Side-chain substitutions in a minibinder against a bacterial 3D domain-containing protein

The binder covered a surface of the target, a bacterial 3D domain-containing protein, made up of loops, short stretches of strand and part of a helix. Arginines were plentiful there, interspersed with aromatic and aliphatic side chains and exposed backbone. The 66-residue minibinder met this surface mainly through its third helix, with further contacts from its first helix and the following loop.

Target sequence: MSDPAIRSYGRWWRYLGMAAVALCLMSACAHYEKREMVVTAYSDDPISTNWRRGKILFWRAYVASGPNKGKRKRVGITSSGTRARRGTVAADTKYYPYGTVMIIPGYGTGVVEDIGSAIKGPNRLDVFFGTRKRALKWGRQRLRVKIKR

Starting binder sequence: DEEIEKKIEYLVKNYEADDLEEAREYLKEAEELLKIATNEEYIEQLKELRNLFLSQIDDYEEEEAQ

Computed backbone of the complex, before any changes:
């Protein structure tokens, strides 16, 4: 037998629960740090792996710095081991660890999955595109980026 | 295998597709070659090309959605 008083508390408790969910949603949307950043773009291509004319050669390009230093550089694979794709962001992992979510105007939601030798400091990003022509079209932009903390 | 190597060389030389249909054709060719390749170096090269073609398809699909 359910207690009528408990059911009454349960009904207003649902309203409190709905209010709590609404507050959490508003709070989740408001937990982004906003920062002006210089954002460039990049893509991968087979030429960066030192493919040679007339015969395909495995040129072992090695990562010069970062957590994968000394390992074979693979075309289309980020420094964190993920497949580079639309949404991959290269950043300085001293400031933005792998997995950091960012909202980048004109690009969309990105996740830090990569690094670059020229991508250093708290105000510099490189965003991935699947084609070189799209990356060139992006160019170099100063943008107000939202960073999820 | 020399025939597989020549096809890989073609895909490397022409890796950036002009449109979505061509990117899908390149992906399909890389995947078909992966089914028959036995040389580990060719297999690795084909996996890298597959990654490139998948990323190109992502870009072209986004462009068409706009």
């Amino acid at each position: 037998m359910s207690d009528p008083a408990i059911r009454s508390y349960g009904r207003w408790w649902r309203y409190l629960g709905m209010a709590a969910v609404a507050l959490c949603l508003m709070s989740a949307c408001a937990h982004y740090e906003k920062r002006e950043m210089v954002v460039t773009a990049y893509s991968d291509d087979p030429i960066s792996t030192n493919w040679r004319r007339g015969k395909i050669l495995f040129w072992r390009a090695y990562v010069a710095s970062g957590p994968n230093k000394g390992k074979r550089k693979r075309v289309g694979i980020t420094s964190s081991g993920t497949r580079a794709r639309r949404g991959t962001v290269a950043a300085d992992t001293k400031y933005y660890p792998y997995g950091t979510v960012m909202i980048i105007p004109g690009y969309g939601t990105g996740v830090v999955e990569d690094i670059g030798s020229a991508i250093k400091g708290p105000n510099r990003l490189d965003v991935f595109f699947g084609t070189r022509k799209r990356a060139l079209k992006w160019g170099r932009q100063r943008l107000r980026v939202k960073i999820k903390r | 295998d020399e025939e597989i190597e020549k096809k890989i060389e073609y895909l490397v030389k022409n890796y950036e597709a002009d449109d979505l249909e061509e990117a899908r054709e390149y992906l399909k060719e890389a995947e078909e070659l992966l089914k028959i390749a036995t040389n580990e170096e060719y297999i690795e090269q084909l996996k890298e090309l597959r990654n490139l073609f998948l990323s190109q398809i992502d870009d072209y699909e986004e462009e068409e959605a706009q």

All structures and outcomes were computed, with effects on binding inferred from modelled complexes rather than measured. In each round, substitutions were made in the best binder so far, called the template, and the variant was compared with it.

Round 1. E48A and S55D were introduced together. Binder Glu48 had formed a salt bridge with target Arg72 and rested on Val75, while binder Ser55 had hydrogen-bonded to target Arg83 and the Ala84 backbone and lain against Phe128. Computed binding went down, and the variant could not be placed reliably on the target. Losing the salt bridge or pressing a carboxylate against Phe128 might each have been responsible.

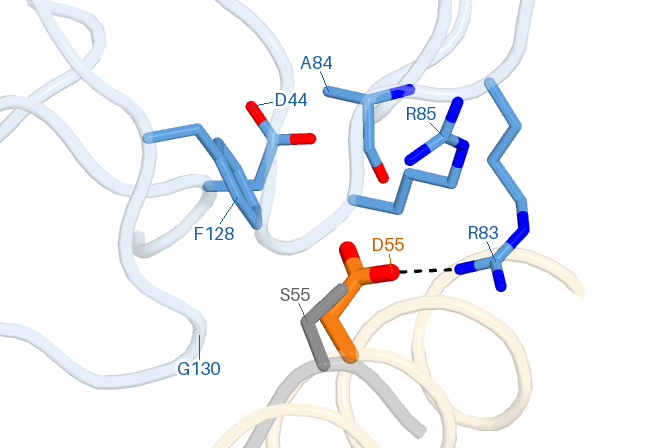
S55D near target Arg83, Ala84 and Phe128, with the old side chain in gray, the new one in orange and target residues in blue. Only one of the repeated predictions is pictured each time, with dashes for its possible hydrogen bonds; the discussion ignores those that don't recur across predictions.

Round 2. L52Y replaced a leucine that had nestled among target Asp44, Asp45, Pro46 and Val75. The variant was expected to be a weaker binder. Its orientation on the target was uncertain, but a long, rigid phenol probably fitted this space less well than a compact, branched side chain.

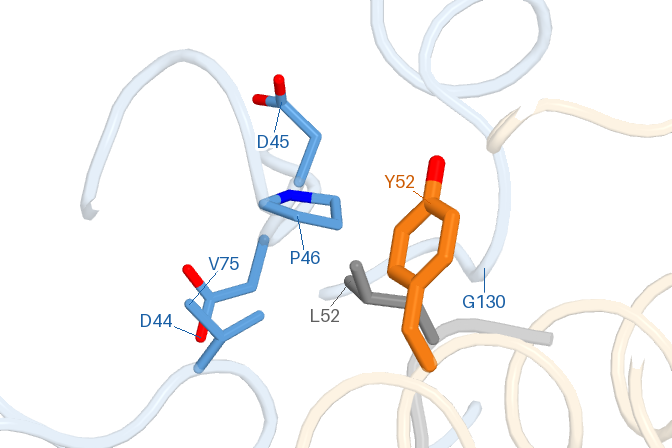
L52Y beside target Asp44, Asp45, Pro46 and Val75.

Round 3. E44Q and D59N converted acids to amides. Binder Glu44 had paired with target Arg72 and Arg74. Binder Asp59 had lain against target Phe129 and Gly130, hydrogen-bonding to the Gly130 and Thr131 backbone and the Thr131 side chain. Predicted affinity fell, and no dependable binding mode emerged. Since both changes largely preserved shape, negative charge seemed to matter at one or both positions.

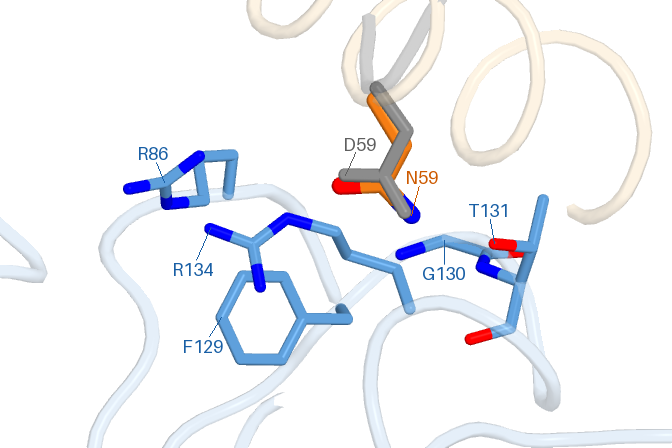
D59N, laid onto the template's pose, with target Phe129, Gly130 and Thr131.

Round 4. Y15W was combined with Q45K. Binder Tyr15 had covered target Asp45 and Pro46, and binder Gln45 had touched target Trp51, Ile56 and Phe58. The pair was predicted to be damaging and left the complex poorly defined. The larger indole may have crowded Pro46, or the lysine's charge may have suited its hydrophobic neighbours poorly.

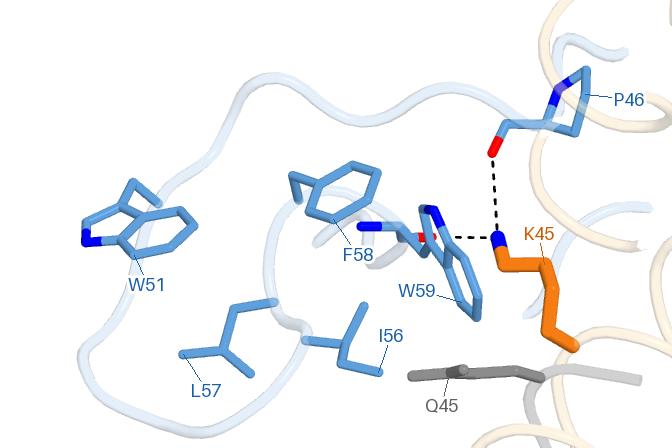
Q45K among target Trp51, Ile56 and Phe58.

Round 5. L52F and D58E altered the leucine lying against target Asp44, Asp45, Pro46 and Val75 and the aspartate paired with target Arg83. The result was a poorer predicted binder, with no trustworthy placement. As in round 2, a ring at binder position 52 may have been too bulky, although the lengthened acid was not tested separately.

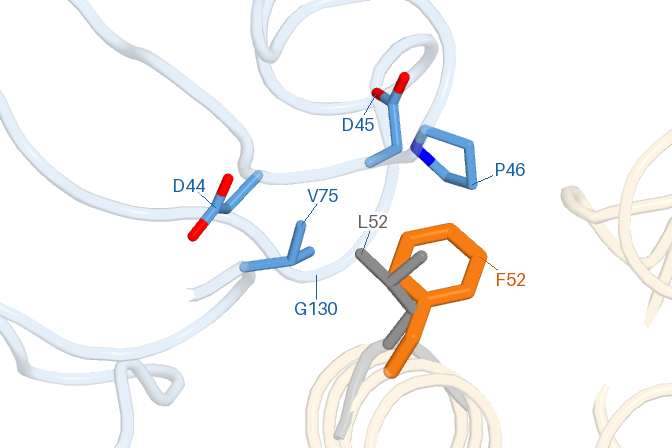
L52F beside target Asp44, Asp45, Pro46 and Val75.

Round 6. S55W exchanged the serine adjoining target Arg83, Ala84 and Phe128 for the largest side chain. Computed binding dropped. The modelled arrangement was too uncertain to assign contacts, but the likeliest explanation was a lack of room where the binder's helix ran close to the target backbone.

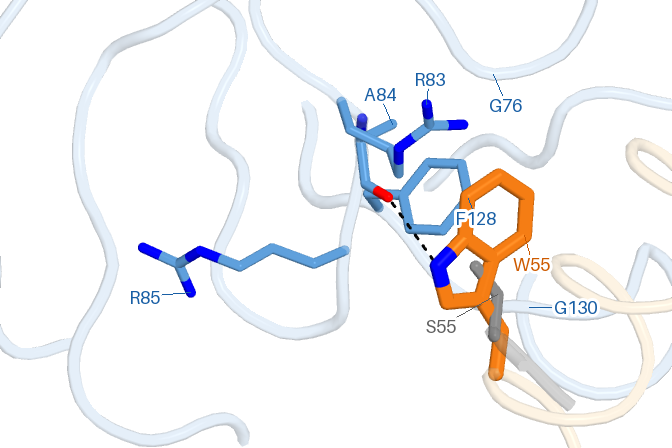
S55W with target Arg83, Ala84, Arg85 and Phe128.

Round 7. E16K reversed the charge of a binder loop residue that had touched target Thr131 and Arg132 and hydrogen-bonded to the backbone of Arg132 and Lys133. This was predicted to be damaging, and the binder no longer adopted a well-defined position. A carboxylate can accept hydrogen bonds from backbone amides at the start of a helix; lysine cannot, and would probably also be repelled by these basic residues.

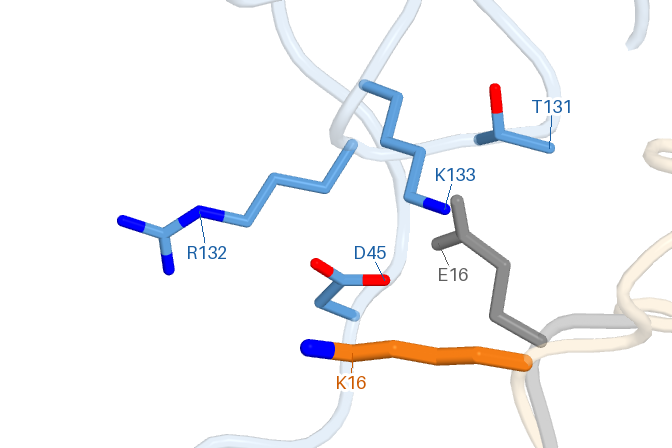
E16K near target Thr131, Arg132 and Lys133.

Round 8. E9F and D59W replaced binder Glu9, which had leaned on target Ile56, and binder Asp59, which had engaged target Phe129, Gly130 and Thr131. Predicted affinity declined, with no convincing complex to inspect. Tryptophan could not have reproduced the aspartate's role as a hydrogen-bond acceptor, though the phenylalanine may also have contributed.

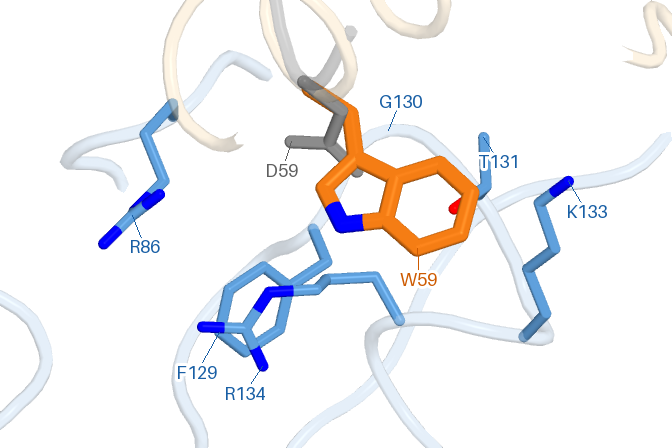
D59W, superimposed on the template's pose, near target Phe129, Gly130 and Thr131.

Round 9. E44L was paired with E63R. Binder Glu44 had made salt bridges with target Arg72 and Arg74, whereas binder Glu63 had only grazed target Arg134. A weaker binder was expected, and its docking was unresolved. Both substitutions made the binder less negative opposite target arginines, so either could have reduced electrostatic attraction.

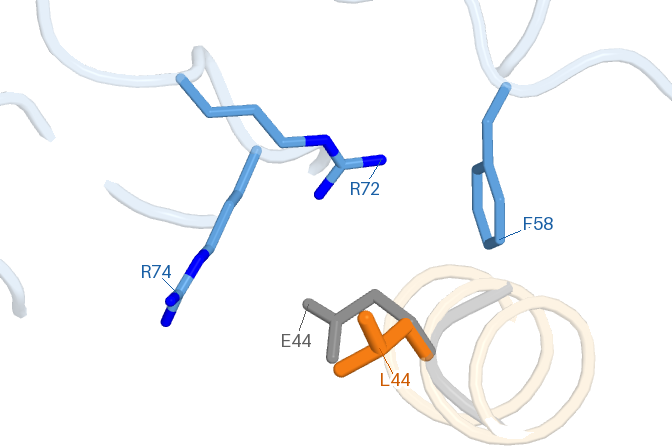
E44L, laid onto the template's pose, with target Phe58, Arg72 and Arg74.

Round 10. E40L changed a third-helix glutamate that had no persistent contact with the target. The substitution was predicted to be tolerated, leaving computed binding about the same, and it was not retained. Leucine likewise made no lasting contact, suggesting that this position lay outside the interface.

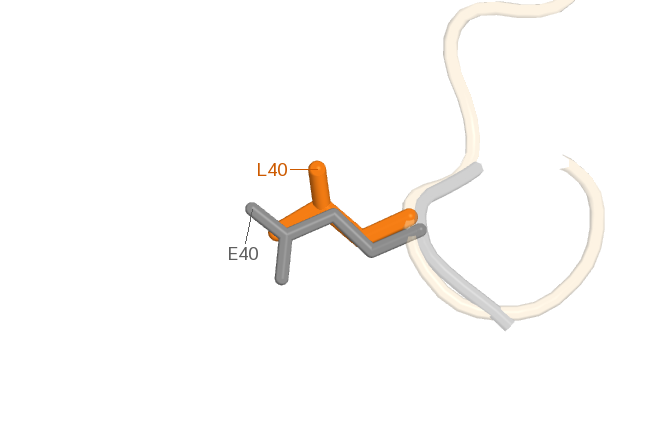
E40L, with no target residue close enough to be drawn.

Round 11. E5R and D59V affected binder Glu5, which had brushed target Lys55 and Ile56, and binder Asp59, with its hydrogen bonds to target Gly130 and Thr131. Computed binding went down, and the partners had no reliable arrangement. Valine's side chain cannot hydrogen-bond, making position 59 the more plausible cause, but an arginine near target Lys55 could also have been unfavorable.

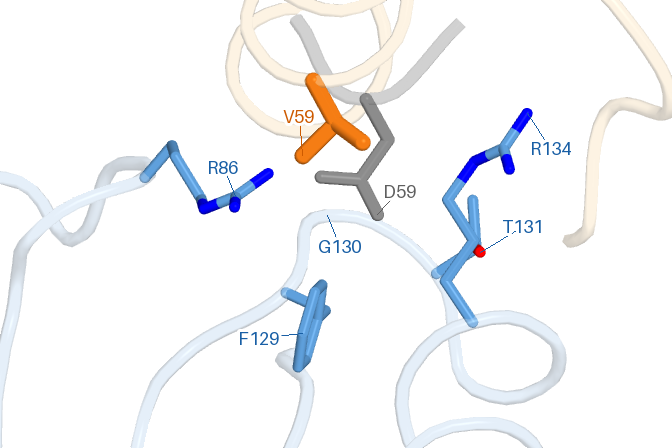
D59V beside target Phe129, Gly130 and Thr131.

Round 12. Q56R and E62A replaced binder Gln56, which had rested on target Thr131, and binder Glu62, which had lain against target Arg86 and formed a salt bridge with it. This gave a poorer predicted binder whose position remained doubtful. Arginine added positive charge near a basic surface and alanine gave up most of the reach toward Arg86, but their effects could not be separated.

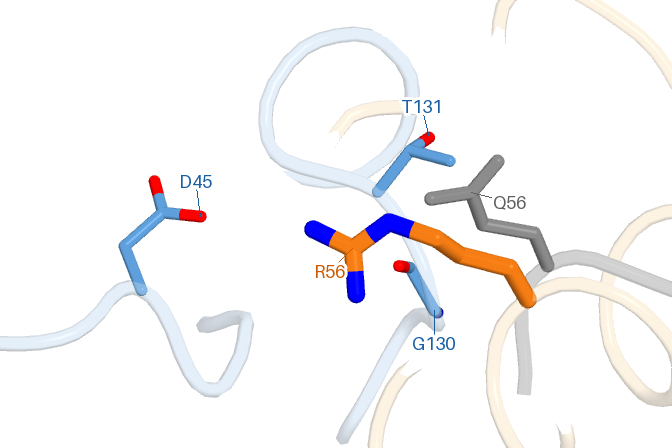
Q56R near target Asp45, Gly130 and Thr131.

Round 13. E48K put lysine in place of the glutamate that had paired with target Arg72 and touched Val75. Predicted affinity fell, and the modelling did not settle on a credible complex. Attraction to Arg72 had presumably become repulsion. Together with round 1, this suggested that binder position 48 needed its acid.

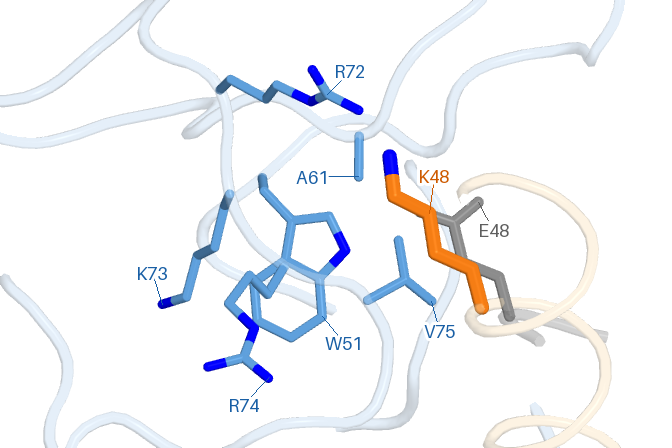
E48K with target Arg72, Lys73, Arg74 and Val75.

Round 14. L54W and S55A changed adjacent binder residues. Leu54 had rested on target Arg83, and Ser55 had touched target Phe128 while hydrogen-bonding to Arg83 and the Ala84 backbone. Computed binding went up sharply, and the variant became the template. Binder Trp54 lay against Arg83, while binder Ala55 kept the Phe128 contact without the hydrogen bonds. An indole offers arginine a broad face for cation–π interaction, and alanine is helix-favoring and small enough for a site where aspartate and tryptophan had fared poorly. Either or both could have produced the gain.

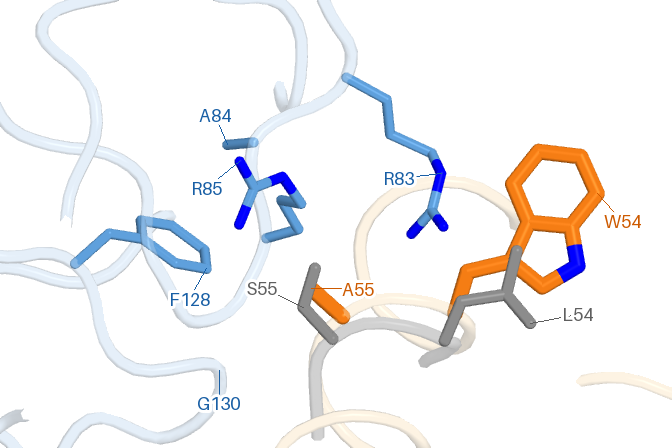
L54W and S55A with target Arg83, Ala84 and Phe128.

Round 15. D18E and D58E each lengthened a binder acid. Asp18 had been in marginal contact with target Lys133, and Asp58 had formed a salt bridge with target Arg83. The pair was predicted to be advantageous and was carried forward. Binder Glu18 hydrogen-bonded through its backbone to Lys133, and binder Glu58 preserved the salt bridge. Elsewhere, binder Glu41 paired with target Arg60, and binder Asn51 shifted its contact from target Gly76 to Arg83. Glutamate's longer reach or greater helix propensity may have helped, though neither substitution was isolated. The presence of D58E here pointed to L52F as the likelier problem in round 5.

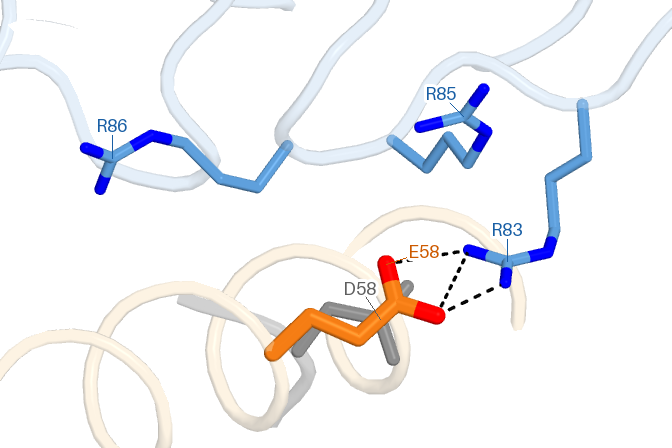
D58E near target Arg83, Arg85 and Arg86.

Round 16. E5D was combined with E16Y. Binder Glu5 had no consistent contact in this template, while binder Glu16 had touched target Thr131 and Arg132 and bonded to the Arg132 and Lys133 backbone. Predicted affinity fell steeply, and the binder shifted. Binder Asp5 skimmed target Lys55. Binder Tyr16 still touched Thr131 and Arg132 but now hydrogen-bonded to target Ser43 and the Asp44 backbone. Binder Val12, Tyr15 and Gln45 met target Trp59, while the Val12 contact with target Pro46, the Tyr15 contact with target Asp45 and the binder's Glu18 bond to Lys133 disappeared. In line with round 7, losing the carboxylate at position 16 probably unseated the loop.

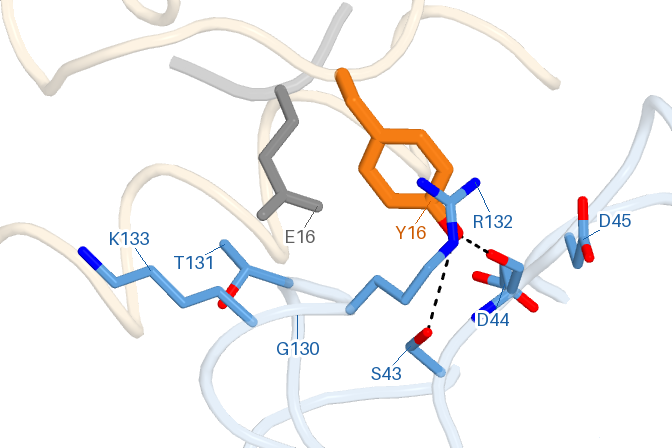
E16Y with target Ser43, Asp44, Thr131, Arg132 and Lys133.

Round 17. E62Y replaced a glutamate that, in this template, lay against target Arg86 without a salt bridge. The variant was expected to be a stronger binder and became the template. Binder Tyr62 kept the Arg86 contact and added a hydrogen bond to the backbone of target Tyr107. Binder Glu63 gained a salt bridge with Arg86, and binder Glu44 settled against target Arg74. The phenol apparently supplied both a flat surface for the arginine and a far-reaching hydroxyl, while the neighbouring acid provided the charge pairing.

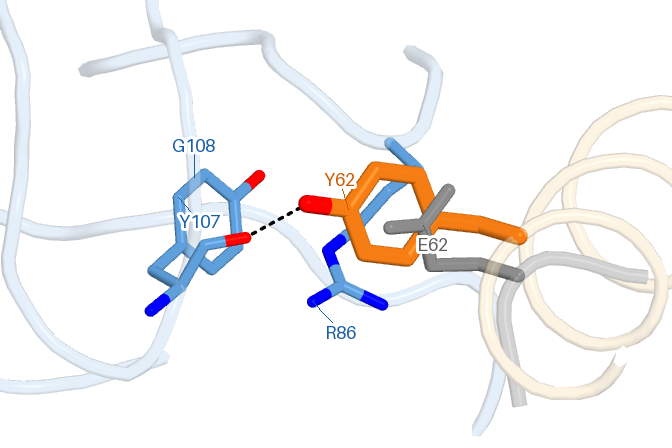
E62Y with target Arg86, Tyr107 and Gly108.

Round 18. E18Y and L52Y replaced binder Glu18, by then only just touching target Lys133, and binder Leu52, still seated among target Asp44, Asp45, Pro46 and Val75. The variant was a far poorer predicted binder. Binder Tyr18 remained at the fringe of Lys133, and binder Tyr52 retained only the Asp44 contact. Binder Asp59 gained a hydrogen bond to target Thr131, but binder Val12, Gln45 and Asn51 lost their respective interactions with target Pro46, Phe58 and the Val75 backbone. Given round 2, the likely cause was a ring at position 52 prying the surfaces apart.

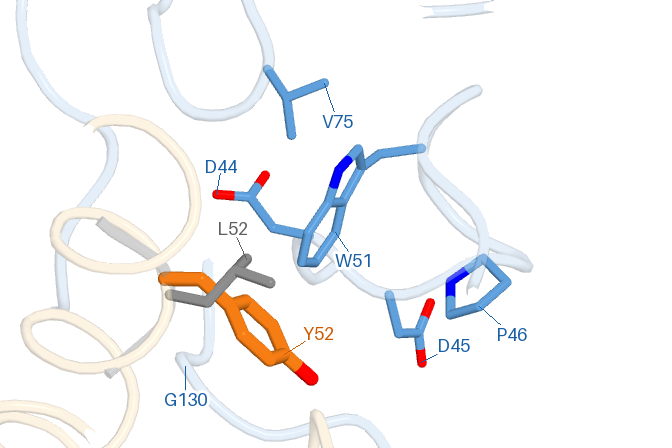
L52Y near target Asp44, Pro46, Trp51 and Val75.

The best design was that of round 17, carrying D18E, L54W, S55A, D58E and E62Y. Its complex was modelled with confidence, and its predicted binding was far stronger than that of the starting design.

Final binder sequence: DEEIEKKIEYLVKNYEAEDLEEAREYLKEAEELLKIATNEEYIEQLKELRNLFWAQIEDYEYEEAQ

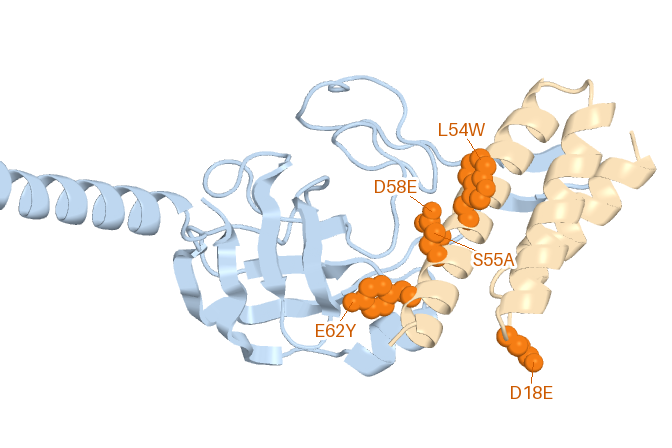
The whole final complex, with the target in pale blue, the binder in pale orange and side chains that differ from the start as orange spheres.

Overall, the predictions favored an acidic binder with compact side chains at the centre of the interface. Binder Glu16 suited the backbone of target Arg132 and Lys133, and binder Glu48 suited target Arg72. Acids also appeared preferable at binder position 44, facing target Arg72 and Arg74, and position 59, which finally engaged target Gly130, Arg86 and Arg134, although both were changed only alongside other residues. At the centre, leucine was favored at binder position 52, against target Pro46 and Val75, and a small residue such as alanine at position 55, against target Phe128.

Aromatic rings were favored where they could lie against a target arginine with a binder acid nearby: Trp54 with Glu58 at target Arg83, and Tyr62 with Glu63 at target Arg86. Of these, only the tyrosine's benefit was shown in isolation. The predictions argued against rings at binder positions 16, 52 and 55, and against removing the anchoring carboxylates or adding positive charge opposite this basic surface.